Target: a NUDIX domain protein from Bacillota (possibly one domain of it): MKFNRTLTATVYIVNKDKVLLHNHKKYNTIFPVGGHIEADELPHEAALREAYEESGLKVNLYNDEKQLDLGRVQQLPRPINLLLENIGHEQENIDFIYFATTDTLNLRPGRGESSEFYWLTKEEIISNEDIKPHIREMALRALEYLS

Starting nanobody, numbered sequentially along the chain: QVQLQESGGGLVMTGGSLRLSCAVSGRTSGIYVMAWFRQAPGKEREFVSGMYMLGDDTYSADSVKDRFTISRDKTKNTVYLQMNSLKPEDTAVYYCAALWWFSGKDLFSASSFNYWGQGTQVTVSS

Folding the sequences together gives this model.
Amino acid sequence: MKFNRTLTATVYIVNKDKVLLHNHKKYNTIFPVGGHIEADELPHEAALREAYEESGLKVNLYNDEKQLDLGRVQQLPRPINLLLENIGHEQENIDFIYFATTDTLNLRPGRGESSEFYWLTKEEIISNEDIKPHIREMALRALEYLS
Amino acid sequence: QVQLQESGGGLVMTGGSLRLSCAVSGRTSGIYVMAWFRQAPGKEREFVSGMYMLGDDTYSADSVKDRFTISRDKTKNTVYLQMNSLKPEDTAVYYCAALWWFSGKDLFSASSFNYWGQGTQVTVSS
């Protein structure tokens, strides 16, 4: 059996005690913002672009790695996690997980993006049975790191 | 991997105008914020104006927000600072800076920015 694998970037965006999830138009489920990493695009670049395109938010990516001067080699912000997500039909995503902050709750979703966003507290995430386990775990960790 | 080169500095009279340019080269697709900072003799480098490369949003220090405008020409990979109603206290070396790494939290602080140009002198005479 051979899986088709794509690279994706996902961003859990925190403002104070809330994390941003939305009802994703394509899948009609509750997801963080994110999408495919394009050709010639770096994972953190995709994370920032997808956050902006889907929510209108400009975010500051969390990165606890020490910045090094490596000469001609560039250090990239590392993802907090890497997940292999089976999305059915012999398709998998290698998902680069980022946490980020924003200064505002005000959204400007892009044309054709999800119509419904939620700023959720820890308690709301815990109590919402419709949130998938991996999304719940990552959302709670984002709040732990950034609240 | 990102290189920044400022130009357009010079001597100008109080009330005059200048436009600074910052030519951006190298791997530019990952630049998140471009900003201008300035440093007068004996003082620390201070924030002037910044621009998010995703979208059109800009932000400026209160002392210049009504007089200075940051903008860009996407086709030329160039960021501008239009400085109007110049005052002697605007005399400084002006630096272009880029944020590519997202470790810093304060977009008004020089320590958050990864790449810097060499600077261009602006002198405002009375």

All structures and changes in binding described here were computed, and none was measured.

## Variant 1: R27L, K105N

Predicted affinity for the target after R27L and K105N: reduced. The mutations removed positive charges from CDR1 and CDR3. Neither the starting nanobody nor the variant had a reliable pose, so contacts could not explain the decline. The starting sequence remained the template.

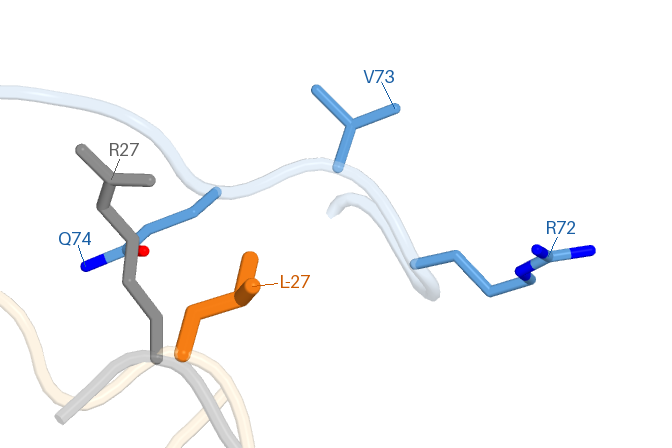
R27L near target Arg72, Val73 and Gln74, with the old binder laid onto the new pose (old side chain gray, new orange, target residues blue). Only one of the repeated predictions is pictured each time, with dashes for its possible hydrogen bonds; the description keeps to bonds found in a majority of the models.

## Variant 2: W100Q

Modelled binding after W100Q improved. The nanobody now settled into a defined pose, with Gln100 in CDR3 hydrogen-bonded to Gln74 in a target loop. A neutral amide can both donate and accept hydrogen bonds, and probably suited this polar partner better than the bulky indole. This variant became the template.

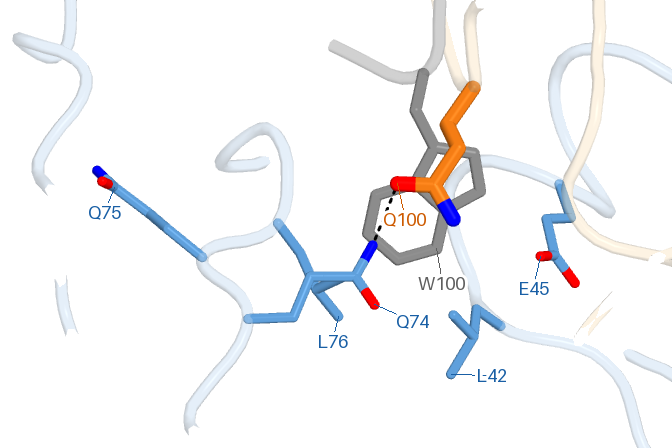
W100Q with target Leu42, Glu45, Gln74, Gln75 and Leu76.

## Variant 3: G55P

Checked G55P in silico; it looked like a large downgrade. Gly55 in CDR2 had only grazed target Tyr52, yet with proline the pose became uncertain. The loop may have needed a backbone shape that glycine allows and proline's ring forbids. The mutation was dropped.

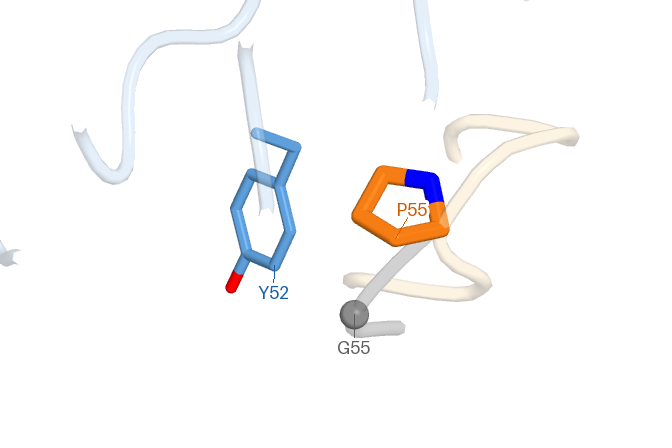
G55P with target Tyr52.

## Variant 4: R27W, W101L

Predicted affinity after R27W and W101L: sharply reduced. Binder Arg27 had rested against target Leu42 and formed a salt bridge with Glu45, while binder Trp101 had covered target His44, Asn63 and Pro77. The variant had no dependable pose. Losing the charge, the broad aromatic face or both could have been responsible, and the template was kept.

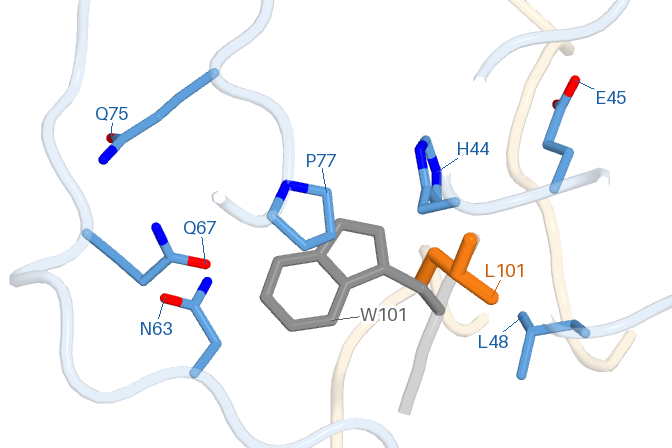
W101L with target His44, Glu45, Leu48, Asn63, Gln67, Gln75 and Pro77.

## Variant 5: L54I

Computed binding after L54I deteriorated badly. Leu54 in CDR2 had lain against Arg49 and Tyr52 on a target helix, and with isoleucine no clear pose emerged. The two side chains are equally large and similarly hydrophobic, which suggested that leucine's particular shape mattered. Leu54 stayed.

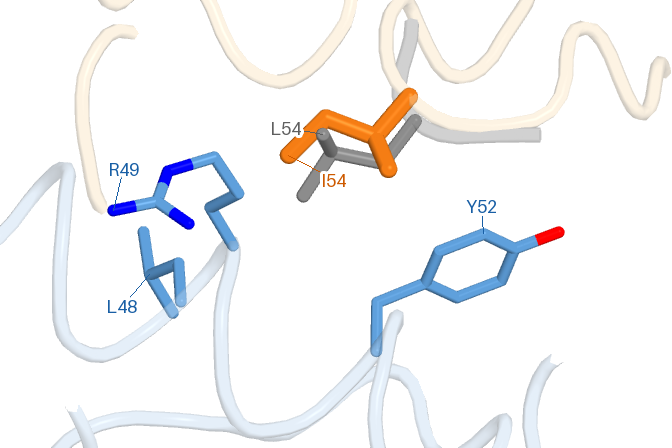
L54I with target Leu48, Arg49 and Tyr52.

## Variant 6: S29R, G30L

Tested in silico, S29R with G30L looked like a major step down. Both small CDR1 residues had just brushed target Glu45, and the variant could not be placed reliably. Arginine might have complemented that acid, but two large side chains perhaps crowded the site or distorted the loop. Neither was retained.

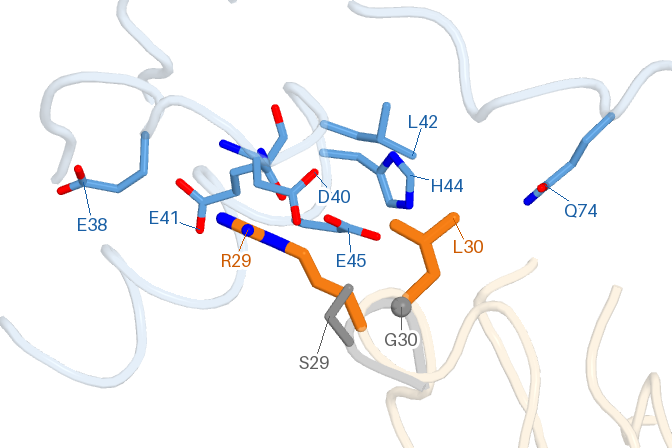
S29R and G30L laid onto the earlier pose, near target Glu38, Asp40, Glu41, Leu42, His44, Glu45 and Gln74.

## Variant 7: G30D, D57N, S103D

Expected affinity after G30D, D57N and S103D: reduced. Asp57 in CDR2 had packed and formed a salt bridge with target Lys58, Ser103 in CDR3 had hydrogen-bonded to the backbone of target Leu61, and binder Gly30 had sat beside target Glu45. The variant's pose was unresolved. Neutralizing the salt bridge and placing an acid near Glu45 were both plausible costs, though no mutation was isolated. The template stood.

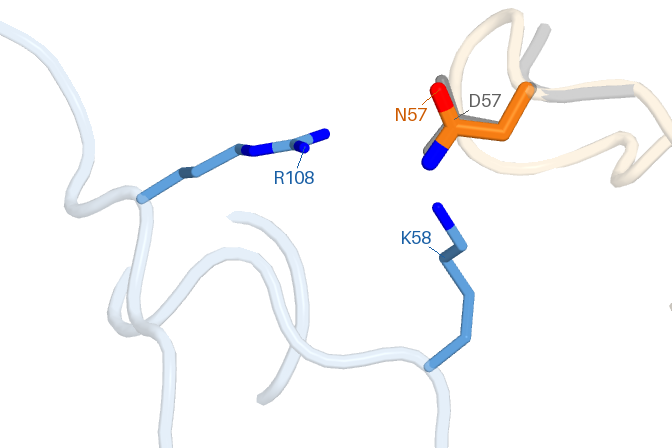
D57N laid onto the earlier pose, with target Lys58 and Arg108.

## Variant 8: Y32H, L54T

Predicted binding after Y32H and L54T deteriorated steeply. Tyr32 in CDR1 had packed against target Leu48 and Lys58 and hydrogen-bonded to the Val59 backbone. Histidine has a shorter reach, and threonine offered less hydrophobic surface for target Arg49 and Tyr52. Either could have undermined the pose, which was no longer well defined. Both were discarded.

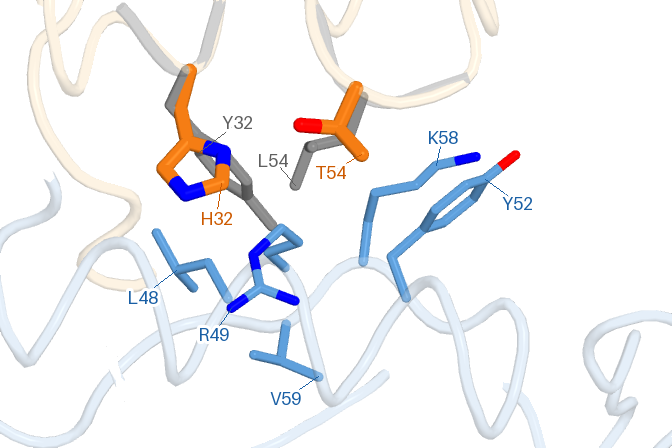
L54T and Y32H laid onto the earlier pose, with target Leu48, Arg49, Tyr52, Lys58 and Val59.

## Variant 9: S29D, Y32F, L54Y

Checked S29D, Y32F and L54Y in silico; together they looked like a severe downgrade. No trustworthy pose remained. Phenylalanine lacked the hydroxyl that had probably bonded to target Val59, aspartate brought a like charge toward target Glu45, and tyrosine put a large ring in place of binder Leu54. Their effects could not be separated, and the template was unchanged.

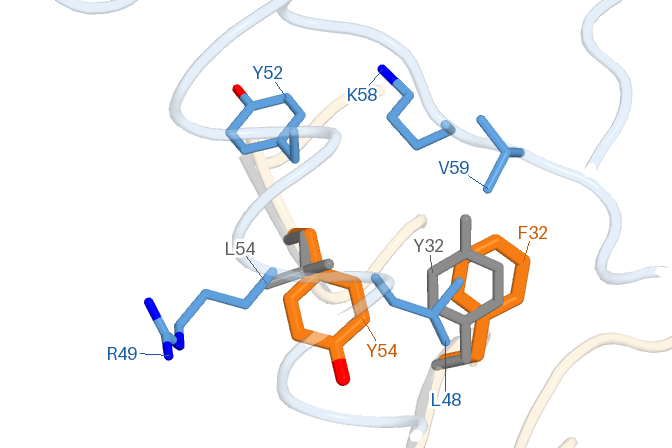
L54Y and Y32F laid onto the earlier pose, with target Leu48, Arg49, Tyr52, Lys58 and Val59.

## Variant 10: Y32I, L54N

Modelled affinity after Y32I and L54N: greatly reduced. Isoleucine removed the ring and hydroxyl that had faced target Leu48, Lys58 and Val59. Asparagine, though close to leucine in outline, presented a polar group to target Arg49 and Tyr52. The pose was again uncertain, possibly from weaker packing at both sites, and the pair was set aside.

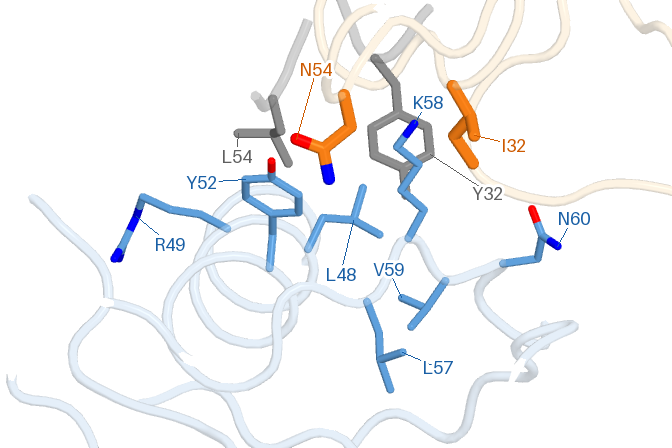
L54N and Y32I with target Leu48, Arg49, Tyr52, Leu57, Lys58, Val59 and Asn60.

## Variant 11: Q100R, G104N, F108Y

Computed binding after Q100R, G104N and F108Y deteriorated markedly. In CDR3, Gln100 had hydrogen-bonded to target Gln74, the Gly104 backbone had bonded to target Asn60, and Phe108 had made no lasting contact. The variant lacked a convincing pose. Arginine may have been too long for the Gln74 site, or the loop may have needed its glycine. None of the three was kept.

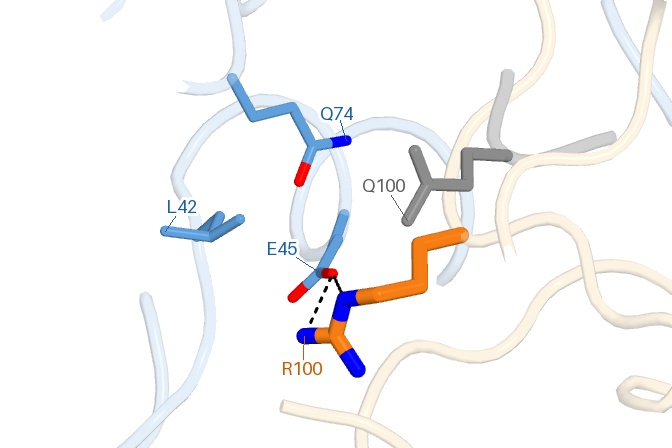
Q100R with target Leu42, Glu45 and Gln74.

## Variant 12: W101Y, F102L

Evaluated in silico, W101Y with F102L looked like an upgrade. Binder Tyr101 kept the tryptophan's packing on target His44 and Pro77, and contacted Leu61 in place of Asn63. Binder Leu102, like the phenylalanine, lay against target Asn60 and formed a backbone-to-backbone hydrogen bond with Leu61. The smaller pair may have seated CDR3 more closely while keeping a ring at 101. Both entered the template.

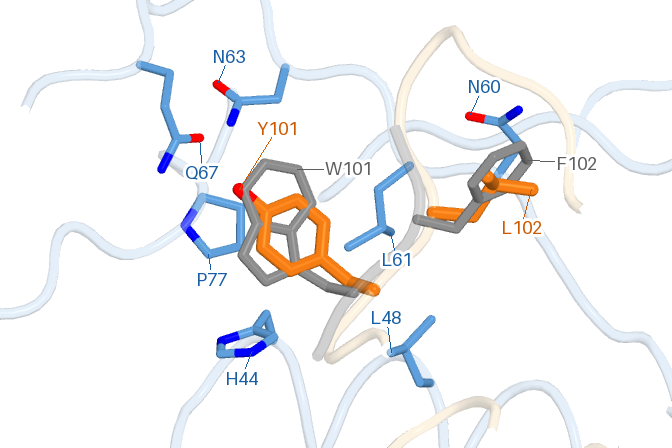
W101Y and F102L with target His44, Leu48, Asn60, Leu61, Asn63, Gln67 and Pro77.

## Variant 13: Y32H, L102P

Predicted affinity after Y32H and L102P: reduced. Binder His32 still touched target Leu48 but lost the hydrogen bond to Val59. Binder Pro102, having no backbone NH, gave up the main-chain pairing with target Leu61; it packed on Leu61 and Pro77 instead, and its backbone bonded to Asn63.

The pose shifted. Binder Arg27 lost its contacts with target Asp40, Leu42 and Glu45. Binder Ser29 gained hydrogen bonds to target Glu45 and Gln74, and binder Tyr52 met target Tyr52, but these apparently did not compensate. The template was retained.

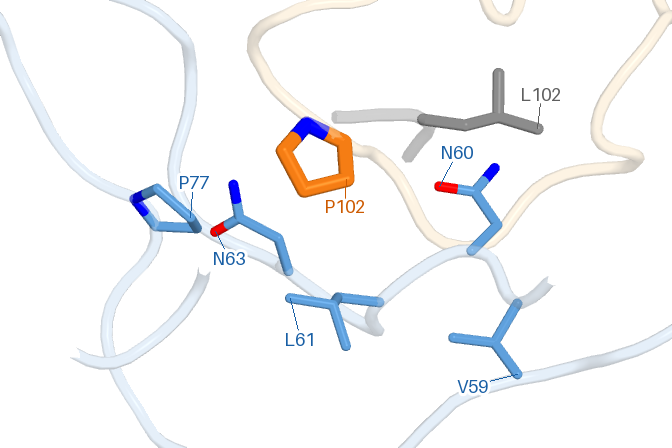
L102P with target Val59, Asn60, Leu61, Asn63 and Pro77.

## Variant 14: L54V, G104N

Modelled binding after L54V and G104N deteriorated substantially. Binder Val54 still packed on target Tyr52, as leucine had. Binder Asn104 only skimmed target Asn60, without the glycine's backbone hydrogen bond, and neighboring Ser103 lost its bond to the target Leu61 backbone. This pointed to a disturbed CDR3, although a poorer fit by valine could also have contributed. Both were rejected.

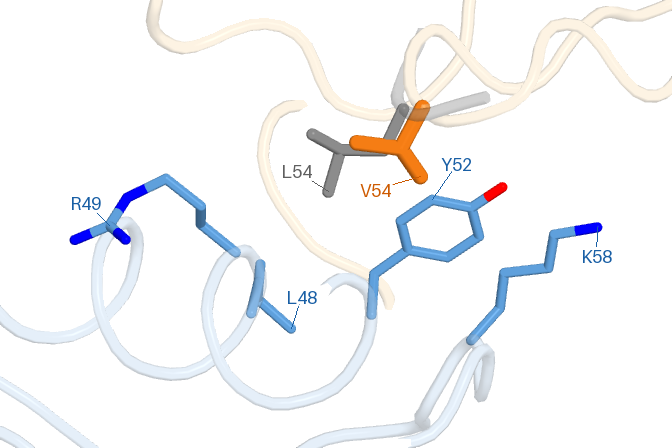
L54V with target Leu48, Arg49, Tyr52 and Lys58.

## Variant 15: L99V, S103G, L107P

Checked L99V, S103G and L107P in silico; the set looked like an upgrade. Binder Gly103 traded the serine's hydrogen bond with target Leu61 for a backbone bond to Asn60, and binder Tyr101 gained a hydrogen bond to target Asn63. Positions 99 and 107 had no persistent target contact before or after. The three CDR3 mutations may have jointly refined the loop's shape, and all were carried forward.

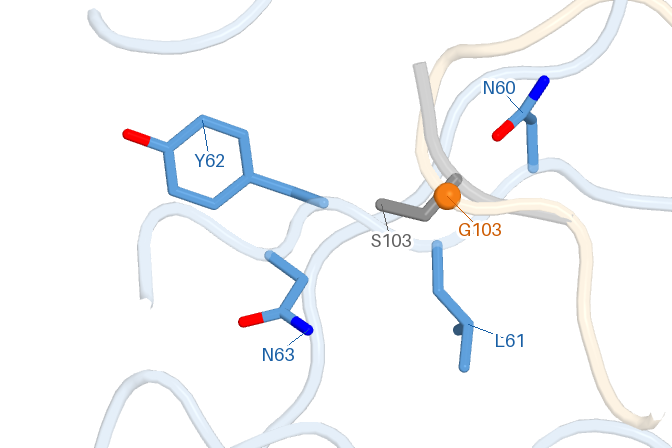
S103G with target Asn60, Leu61, Tyr62 and Asn63.

## Variant 16: D106S, S112A

Predicted affinity after D106S and S112A: improved. Neither CDR3 position steadily touched the target in either design, and binder Arg27 lost a hydrogen bond to the target Asp40 backbone, so contacts did not explain the gain. Both mutations joined the template.

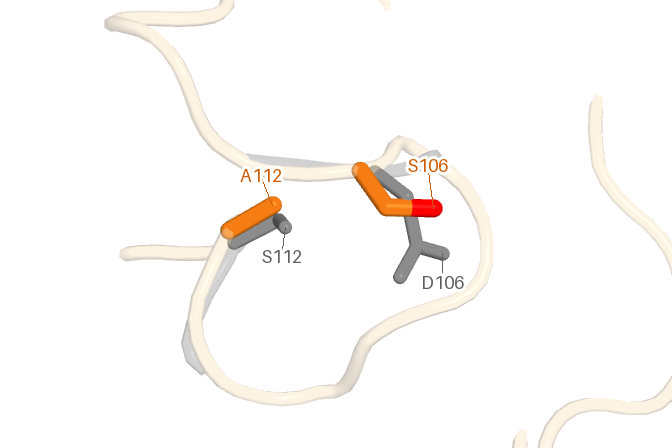
D106S and S112A, with no target residue close enough to be drawn.

## Final design

Variant 16 was the best overall, with a confidently modelled interface and far better predicted binding than the start. It carried L99V, W100Q, W101Y, F102L, S103G, D106S, L107P and S112A, all in CDR3.

Final sequence: QVQLQESGGGLVMTGGSLRLSCAVSGRTSGIYVMAWFRQAPGKEREFVSGMYMLGDDTYSADSVKDRFTISRDKTKNTVYLQMNSLKPEDTAVYYCAAVQYLGGKSPFSASAFNYWGQGTQVTVSS

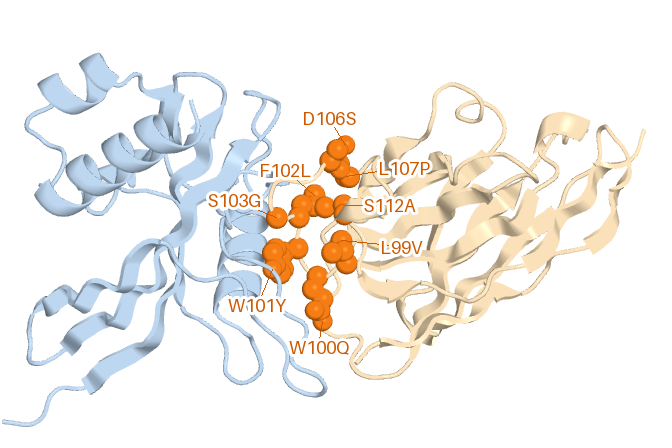
The final complex, with the target pale blue, the binder pale orange and side chains that differ from the start as orange spheres.

## What the target wanted

The predictions favored a CDR3 that ran along the target's Asn60–Leu61 loop, hydrogen-bonding through the backbones of Leu102, Gly104 and Lys105. They also favored a neutral amide at binder position 100 for target Gln74, and an aromatic ring at 101 for target His44, Leu61 and Pro77, with Tyr101 also bonding to Asn63.

In CDR1, the preferred designs kept a positive Arg27 for target Glu45 and Leu42, and the ring and hydroxyl of Tyr32 for target Leu48 and the Val59 backbone. In CDR2, they kept Leu54 against target Tyr52, binder Tyr52 against target Lys58, and an acidic Asp57 paired with target Lys58 and Arg108.

The clearest things to avoid, each isolated by a single mutation, were tryptophan at 100, isoleucine at 54 and proline at 55. The predictions also disfavored every variant with another replacement of Leu54, a change to Arg27, Tyr32 or Asp57, bulky or acidic residues at 29 or 30, proline at 102, or asparagine at 104. Those mutations always came with others, so their individual costs remained uncertain.